A tyrosine sits among the leucines and alanines on one helical face of an RNA polymerase sigma-70 region 2 domain-containing protein from an unclassified Streptomyces. That face is the target here, and the binder is a 120-residue nanobody. Every binding verdict below is computed from predicted structures, with nothing measured.

Target sequence: MTAHVDDLLVQIAHGSRNALAELYDLLAPLLLALLRSREGSMERACGDLVDAFARIWRRAPSYEPGHGGLEWVLDQATNADAPGRAT

Starting nanobody: EVQLVESGGGLVQPGGSLTLSCAASGFTSDFYLTAWYRQAPGKKRELVAGILIFDFKAYDDSVKGRFTISRDNAKNSVYLQMNSLRAEDTAVYYCARRPPRDPGDYYTVWGQGTLVTVSS

Co-folded model of the target and the binder:
Amino acid sequence: MTAHVDDLLVQIAHGSRNALAELYDLLAPLLLALLRSREGSMERACGDLVDAFARIWRRAPSYEPGHGGLEWVLDQATNADAPGRAT
Amino acid sequence: EVQLVESGGGLVQPGGSLTLSCAASGFTSDFYLTAWYRQAPGKKRELVAGILIFDFKAYDDSVKGRFTISRDNAKNSVYLQMNSLRAEDTAVYYCARRPPRDPGDYYTVWGQGTLVTVSS
Repeated sequence: MTAHVDDLLVQIAHGSRNALAELYDLLAPLLLALLRSREGSMERACGDLVDAFARIWRRAPSYEPGHGGLEWVLDQATNADAPGRAT
Repeated sequence: EVQLVESGGGLVQPGGSLTLSCAASGFTSDFYLTAWYRQAPGKKRELVAGILIFDFKAYDDSVKGRFTISRDNAKNSVYLQMNSLRAEDTAVYYCARRPPRDPGDYYTVWGQGTLVTVSS
């Protein structure tokens, strides 16, 4: 799983929408369950998931391959640190 | 600019079915949540079902197995098929679209609502 997520993130960084869709199919159920347990609300969890994948799309070029793609994805989904706080 | 128009509401007996439609115009983005919400009298508006990018679907536990959300991109439309309707499903149903909040604010676009009444 971890090597596959790494490969998908590299492809996403090069603009692959198919790789983004594949990552979504692979991880969205897990991420939604995680976000729902944190938020206590399906509405907030769904919104957070949309926000997370928008961040993944934008930030994948800055992901360093081999540094734990799954953990990186989880950070985008669960880290309260907004995109504008990266300096 | 996105505009949403709901249709398909009405009066139906318990156990019956309805299909709600949400027609969108002006849409150009891939990163959004299109969702059905409902609000019964005296209650807070609540999410019923959502369809996310790449057709991932989420349902409130109260409707899972009875309601189905779907999308027809050729018609820029999202549908809610409601089966096995119960009195507690009575509400005004709203279609909504929420883009990612980054950068900036939540700009949920709402339709005007369509009334569903489930009554004996």

Numbering runs sequentially along each chain, without an antibody scheme. The tyrosine is target Tyr24, and the nanobody's CDR2 loop gathers around it. CDR1 reaches target Leu20 and Trp57, while CDR3 lies over target Val50, Asp51 and Ala54. Each step makes substitutions in the parent sequence, meaning the best design so far, and only improvements are carried forward.

## Step 1: Positions 52 and 53

Is p.Leu52Ile/p.Ile53Arg a help, a hindrance or neither for binding? A predicted hindrance. Binder Leu52 rests against target Leu49 and Val50, and binder Ile53 against target Tyr24. The variant cannot be placed reliably, but its new arginine may be repelled by target Arg17 nearby.

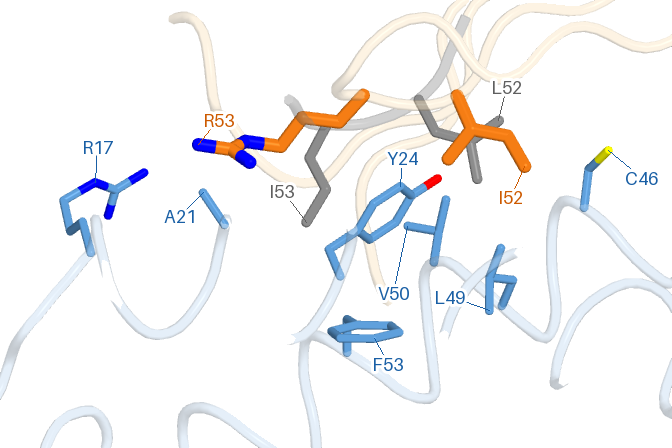
Here is p.Leu52Ile/p.Ile53Arg, with old side chains in gray, new ones in orange and target residues, including Arg17, Tyr24 and Val50, in blue. These views use one predicted model apiece and draw its polar contacts as dashes; the discussion ignores those that don't recur across predictions.

## Step 2: Positions 32 and 58

How does p.Tyr32Trp/p.Ala58Lys affect the thermodynamic favourability of binding? It falls sharply in the prediction. Binder Tyr32 only grazes target Val50, as binder Ala58 does target Leu32, Met42 and Cys46. No dependable pose emerges, perhaps because a charged lysine suits that greasy patch poorly.

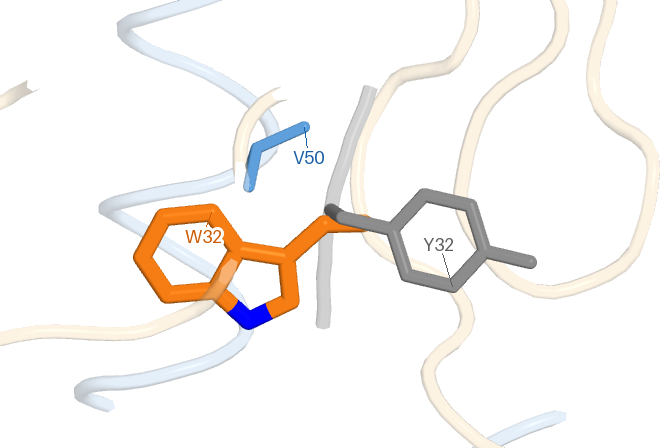
The p.Tyr32Trp substitution appears beside target Val50, with the variant laid onto the parent's pose.

## Step 3: Positions 100 and 101

Is p.Pro100Asn/p.Arg101Asn likely to strengthen binding? No, it is predicted to weaken it greatly. Binder Pro100 sits on target Val50 and Ala54, while binder Arg101 forms a salt bridge with target Asp51. Asparagine supplies neither the rigid nonpolar ring nor the charge, which may explain the variant's uncertain placement.

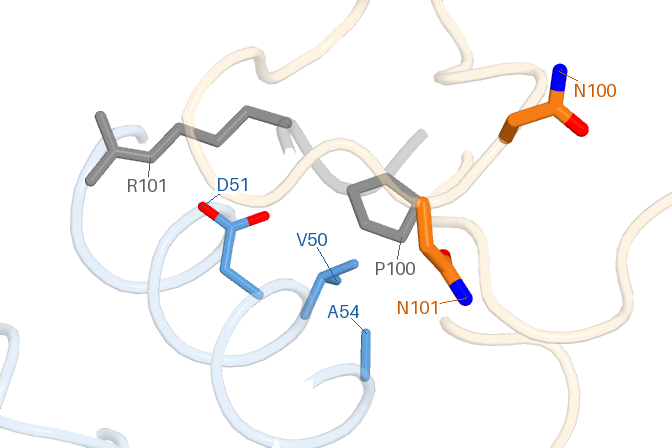
The p.Pro100Asn/p.Arg101Asn variant is overlaid on the parent's pose near target Val50, Asp51 and Ala54.

## Step 4: Positions 52 to 54

What is the verdict on p.Leu52Lys/p.Ile53Leu/p.Phe54Val? A major hindrance to predicted binding, with no trustworthy pose. Valine probably cannot cover target Leu20, Ala21 and Tyr24 as binder Phe54 does, and lysine would bring a charge against target Leu49 and Val50.

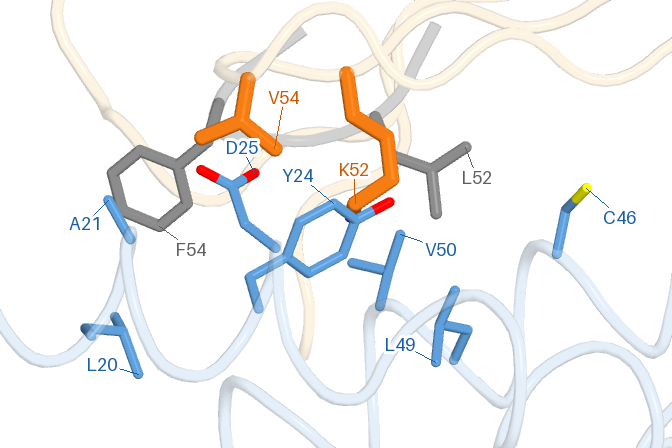
The p.Leu52Lys/p.Phe54Val substitutions are shown with target Leu20, Tyr24, Leu49 and Val50.

## Step 5: Positions 53 and 58

What does p.Ile53Glu/p.Ala58Val do to the favourability of binding? Computed favourability rises greatly, and both substitutions enter the parent sequence. Binder Glu53 keeps isoleucine's contact with target Tyr24 and adds a salt bridge to target Arg17. Binder Val58 presses on target Leu32 and Cys46, which alanine scarcely reaches. Together these gains appear to outweigh a lost salt bridge between binder Asp61 and target Arg36.

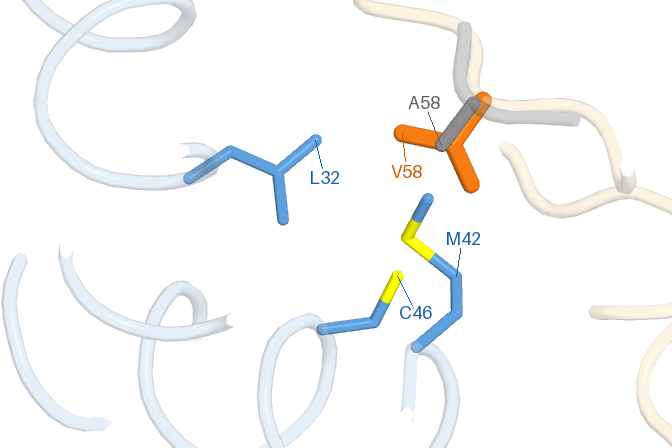
The p.Ala58Val substitution faces target Leu32, Met42 and Cys46.

## Step 6: Positions 56 and 101

Should p.Phe56Tyr/p.Arg101Gly strengthen binding? No, it is predicted to be about neutral, so the parent sequence stays. The ring at binder position 56 trades target Leu32 for Tyr24, keeping Ala28, Pro29 and Leu49. Binder Gly101 loses the salt bridge to target Asp51 but retains the backbone hydrogen bond. That bridge may be dispensable, unless the tyrosine compensates.

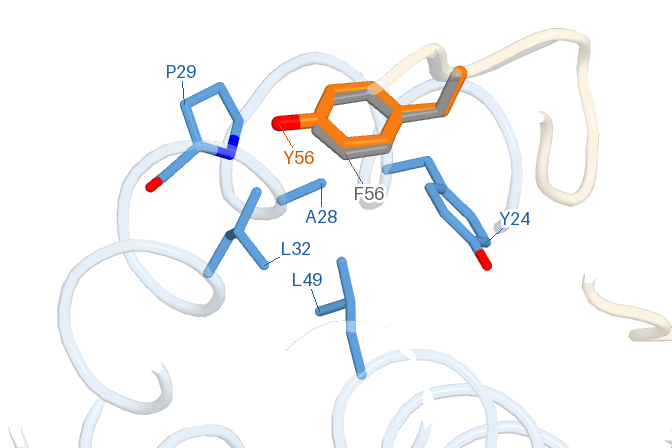
The p.Phe56Tyr substitution is drawn among target Tyr24, Ala28, Pro29, Leu32 and Leu49.

## Step 7: Positions 31 and 52

Does p.Phe31Ile/p.Leu52Phe help binding, hinder it or do neither? It helps in the model, and both substitutions are kept. Binder Phe52 adds target Cys46 to leucine's contacts with Leu49 and Val50. Binder Ile31 holds target Trp57 but gives up Leu20, Phe53 and Ala54, and binder Asp30 loses its salt bridge to target Arg17. Fuller packing at the centre plausibly pays for these losses.

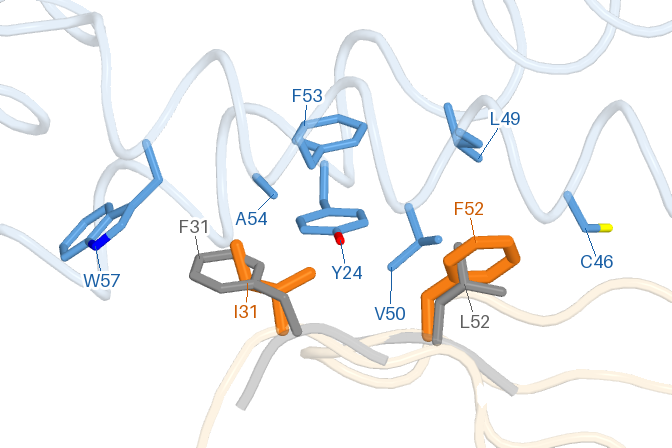
The p.Phe31Ile/p.Leu52Phe pair appears with target Cys46, Leu49, Val50 and Trp57.

## Step 8: Positions 33, 52 and 98

How does binding favourability respond to p.Leu33Asn/p.Phe52Tyr/p.Arg98Tyr? It is predicted to drop steeply. Binder Leu33 and Phe52 both touch target Cys46, and binder Arg98 pairs with target Asp51. The variant has no reliable pose, so polar groups in a nonpolar patch and the missing charge are only suspects.

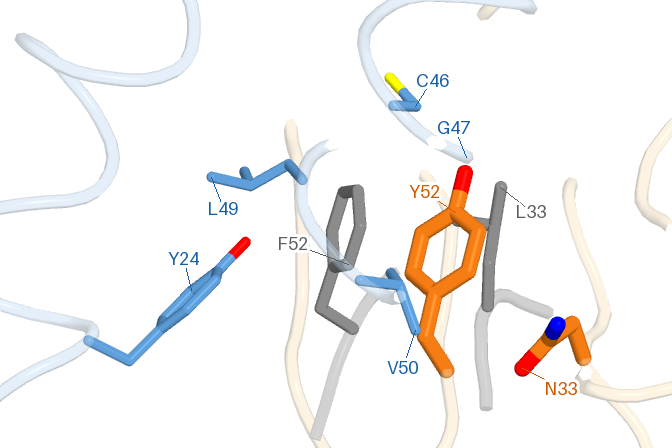
The p.Leu33Asn/p.Phe52Tyr substitutions are shown near target Cys46, Leu49 and Val50.

## Step 9: Positions 52, 54 and 56

Is p.Phe52Gln/p.Phe54Asn/p.Phe56Ser likely to tighten binding? No, much weaker binding is expected. These binder rings cover a hydrophobic surface running from target Leu20 across Pro29 to Val50. Smaller polar side chains would bury it less well, and the model finds no convincing arrangement.

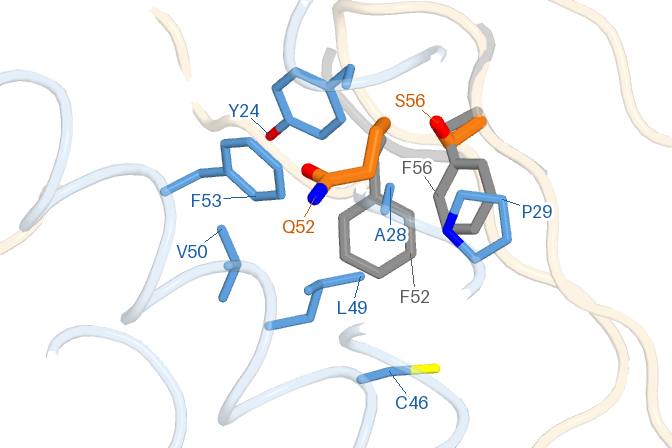
The p.Phe52Gln/p.Phe56Ser substitutions are laid onto the parent's pose beside target Tyr24, Pro29, Leu49 and Val50.

## Step 10: Positions 54 and 101

Help, hindrance or neither: which is p.Phe54Leu/p.Arg101Tyr? A large hindrance to computed binding. Binder Leu54 keeps target Ala21 and Tyr24 but loses Leu20. Binder Tyr101 keeps the backbone hydrogen bond but loses salt bridges to target Asp48 and Asp51. Since step 6 tolerates losing this arginine, the missing ring at position 54 may matter more.

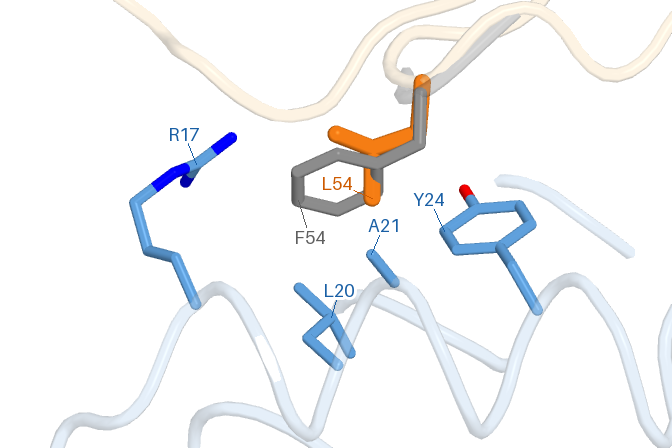
The p.Phe54Leu substitution appears with target Arg17, Leu20, Ala21 and Tyr24.

## Step 11: Positions 52 and 53 again

Which way does p.Phe52Met/p.Glu53Asn move the favourability of binding? Far down, by prediction. Binder Met52 exchanges target Cys46 for Tyr24, while binder Asn53 loses glutamate's hold on target Arg17 and Tyr24. Binder Asp30 regains its bridge to that arginine, apparently too little to offset the loss of both a rigid ring and an acid.

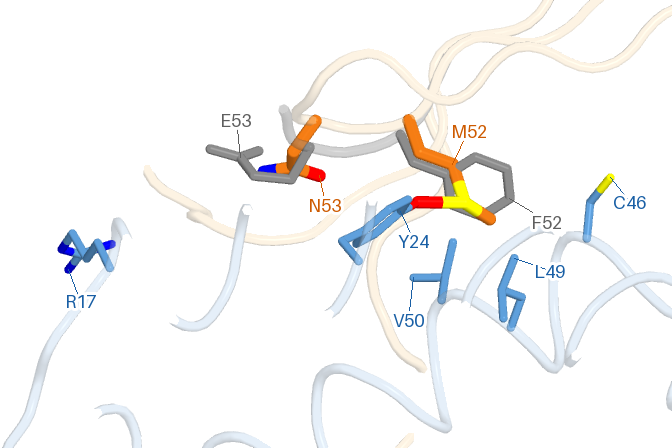
The p.Phe52Met/p.Glu53Asn pair is drawn with target Arg17, Tyr24, Cys46 and Val50.

## Step 12: Positions 98 and 100

Would p.Arg98Ser/p.Pro100Asn strengthen binding? No, it is expected to weaken it severely. Binder Arg98 lies along target Gly47 and Val50, hydrogen bonding to the glycine's backbone and pairing with target Asp51. Binder Pro100 meets target Ala54. Short polar replacements probably cannot reproduce this fit, though the variant's pose is unresolved.

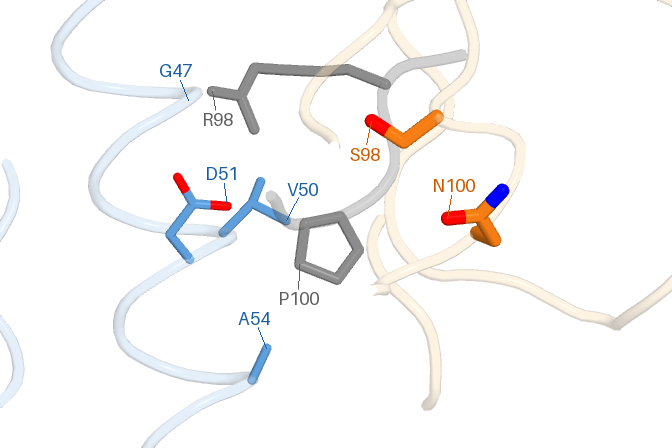
The p.Arg98Ser/p.Pro100Asn pair is shown beside target Gly47, Val50, Asp51 and Ala54.

## Step 13: Positions 33 and 54

Is p.Leu33Ile/p.Phe54Trp a help, a hindrance or neither? A hindrance to modelled binding. Binder Trp54 touches the same residues as phenylalanine, and binder Ile33 adds target Val50. Binder Glu53 slips off target Tyr24 while binder Asp30 engages target Arg17. These contacts do not readily explain the decline.

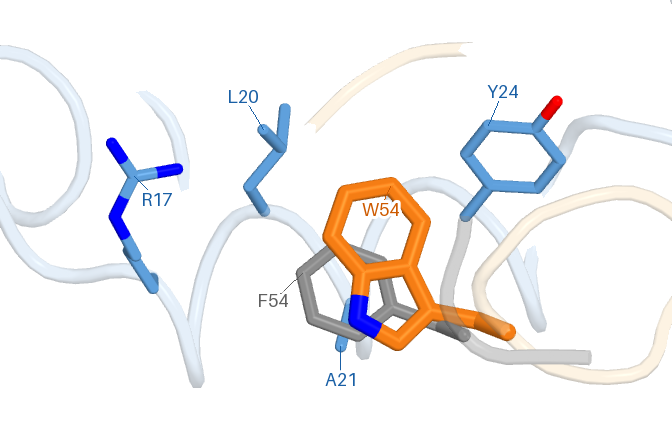
The p.Phe54Trp substitution faces target Arg17, Leu20, Ala21 and Tyr24.

## Step 14: Positions 30, 32 and 103

How is binding favourability affected by p.Asp30Gly/p.Tyr32Gly/p.Pro103Ala? It goes up in the prediction, and all three join the parent sequence. None adds a contact itself. Binder Ala103 gives up proline's contact with target Arg58, and binder Leu33 leaves target Cys46. However, binder Ile31 now reaches target Leu20 and Phe53, suggesting that its flexible glycine neighbours let CDR1 settle closer.

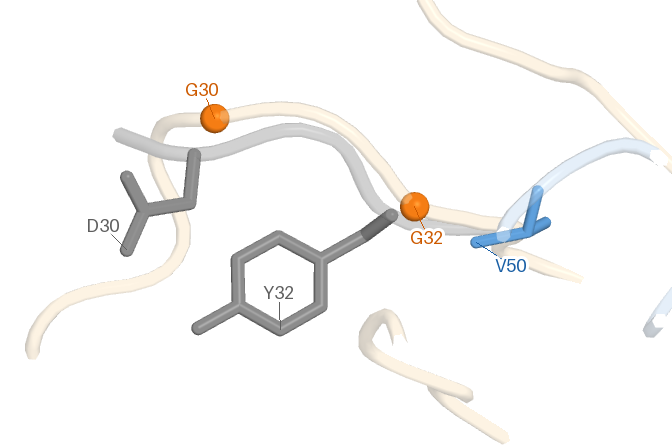
The p.Asp30Gly/p.Tyr32Gly substitutions appear with target Val50.

## Step 15: Positions 32, 100 and 101

Is stronger binding likely with p.Gly32Asp/p.Pro100Met/p.Arg101Leu? No, predicted binding is far weaker. Binder Met100 keeps target Ala54 but loses Val50, and binder Leu101 loses target Asp51 entirely, backbone hydrogen bond included. Binder Asp32, like glycine, merely brushes the target, while binder Ile31 parts from target Trp57. Both loops may be displaced, despite extra packing by binder Leu33 and Phe52.

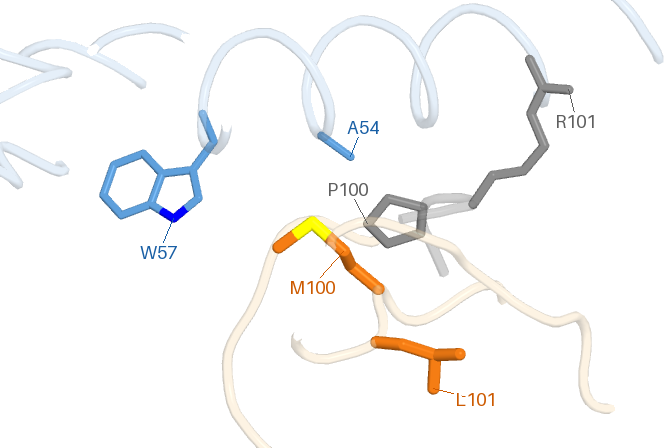
The p.Pro100Met/p.Arg101Leu substitutions are shown near target Ala54 and Trp57, with the old binder laid onto the new pose.

## Step 16: Positions 53 and 102

What is the verdict on p.Glu53Asp/p.Asp102Pro? A hindrance to predicted binding. Binder Glu53 only skims target Tyr24 in this parent, and aspartate makes no lasting contact. The clearer loss is the salt bridge from binder Asp102 to target Arg58, which proline cannot form, so that is the likelier cause.

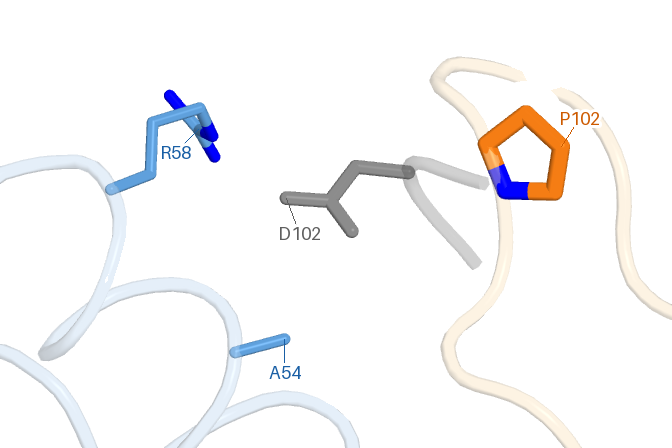
The p.Asp102Pro substitution is drawn with target Ala54 and Arg58.

## Step 17: Positions 31, 56 and 100

What happens to binding favourability with p.Ile31Phe/p.Phe56Arg/p.Pro100Gly? It plunges in the model. Binder Phe31 misses target Phe53, binder Arg56 loses target Leu32 and Leu49, and binder Gly100 hardly reaches target Val50 and Ala54. Thinner hydrophobic packing across all three loops is a plausible reason.

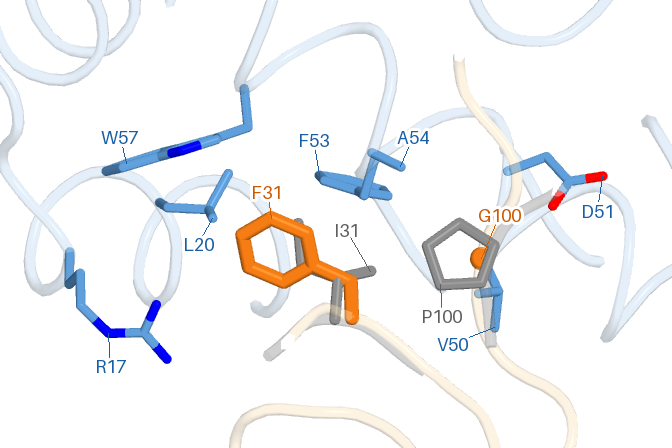
The p.Ile31Phe/p.Pro100Gly substitutions appear among target Leu20, Val50, Phe53, Ala54 and Trp57.

## Step 18: Positions 56, 98 and 101

Is p.Phe56Trp/p.Arg98His/p.Arg101Lys likely to strengthen binding? No, it is predicted to weaken it. Binder Trp56 preserves phenylalanine's contacts, but neither His98 nor Lys101 forms a salt bridge with target Asp51, although the lysine keeps the backbone hydrogen bond. Losing that charge pairing may outweigh the gains, which include a bridge from binder Arg45 to target Glu43.

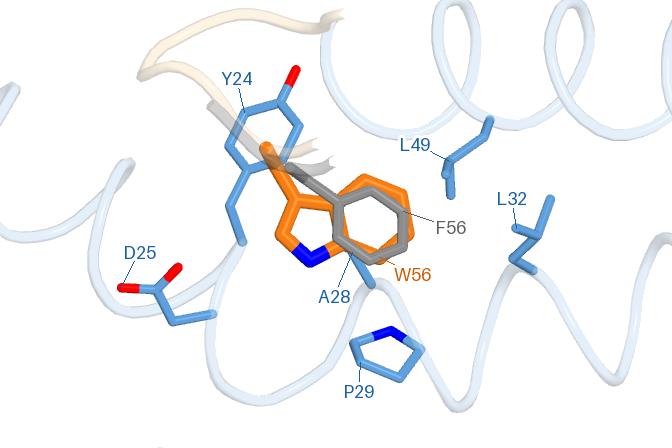
The p.Phe56Trp substitution faces target Ala28, Pro29, Leu32 and Leu49.

## Step 19: Positions 32 and 56

Does p.Gly32Phe/p.Phe56Ile help, hinder or do neither? It greatly hinders computed binding. Binder Ile56 touches target Tyr24 and Ala28 but loses Pro29, Leu32 and Leu49, probably for lack of reach. Binder Phe32 gains nothing over glycine, while binder Ile31 loses target Leu20 and Phe53, the contacts it acquires in step 14.

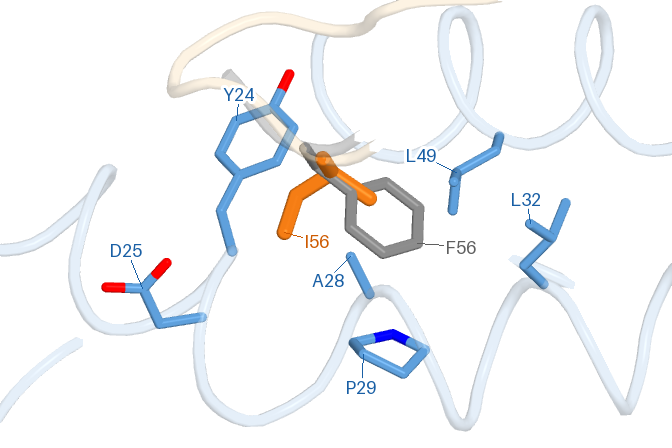
The p.Phe56Ile substitution is shown with target Tyr24, Ala28, Pro29, Leu32 and Leu49.

## What the target wants

The best design comes from step 14 and is predicted to bind far better than the start, with a confidently modelled interface. It carries p.Asp30Gly/p.Phe31Ile/p.Tyr32Gly/p.Leu52Phe/p.Ile53Glu/p.Ala58Val/p.Pro103Ala.

Final nanobody: EVQLVESGGGLVQPGGSLTLSCAASGFTSGIGLTAWYRQAPGKKRELVAGIFEFDFKVYDDSVKGRFTISRDNAKNSVYLQMNSLRAEDTAVYYCARRPPRDAGDYYTVWGQGTLVTVSS

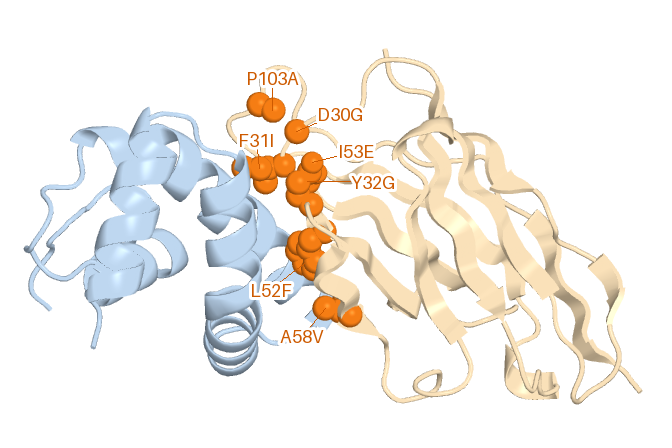
The whole final complex shows the target in pale blue and the binder in pale orange, with side chains that differ from the start as orange spheres.

Because every step combines substitutions, preferences at single positions are inferences. Above all, the predictions favour an aromatic CDR2: binder Phe52 on target Cys46, Leu49 and Val50, binder Phe54 on target Leu20, Ala21 and Tyr24, and binder Phe56 on target Ala28, Pro29, Leu32 and Leu49. Tyrosine appears tolerable at binder position 56. Binder Val58 extends the nonpolar patch, and glutamate is favoured at binder position 53, although its salt bridge does not persist in the final model.

In CDR1, the predictions favour Ile31 between glycines, reaching target Leu20, Phe53, Ala54 and Trp57. In CDR3, they favour Pro100 against target Val50 and Ala54, flanked by complementary charges: binder Arg98 and the seemingly more replaceable Arg101 for target Asp51, and binder Asp102 for target Arg58.

They disfavour designs that swap the CDR2 rings for smaller or charged side chains, put positive charge at binder position 53 or 58, or replace binder Arg98 or Pro100. Extra bulk is no sure remedy, since every design with a new tryptophan is predicted to bind less well than its parent.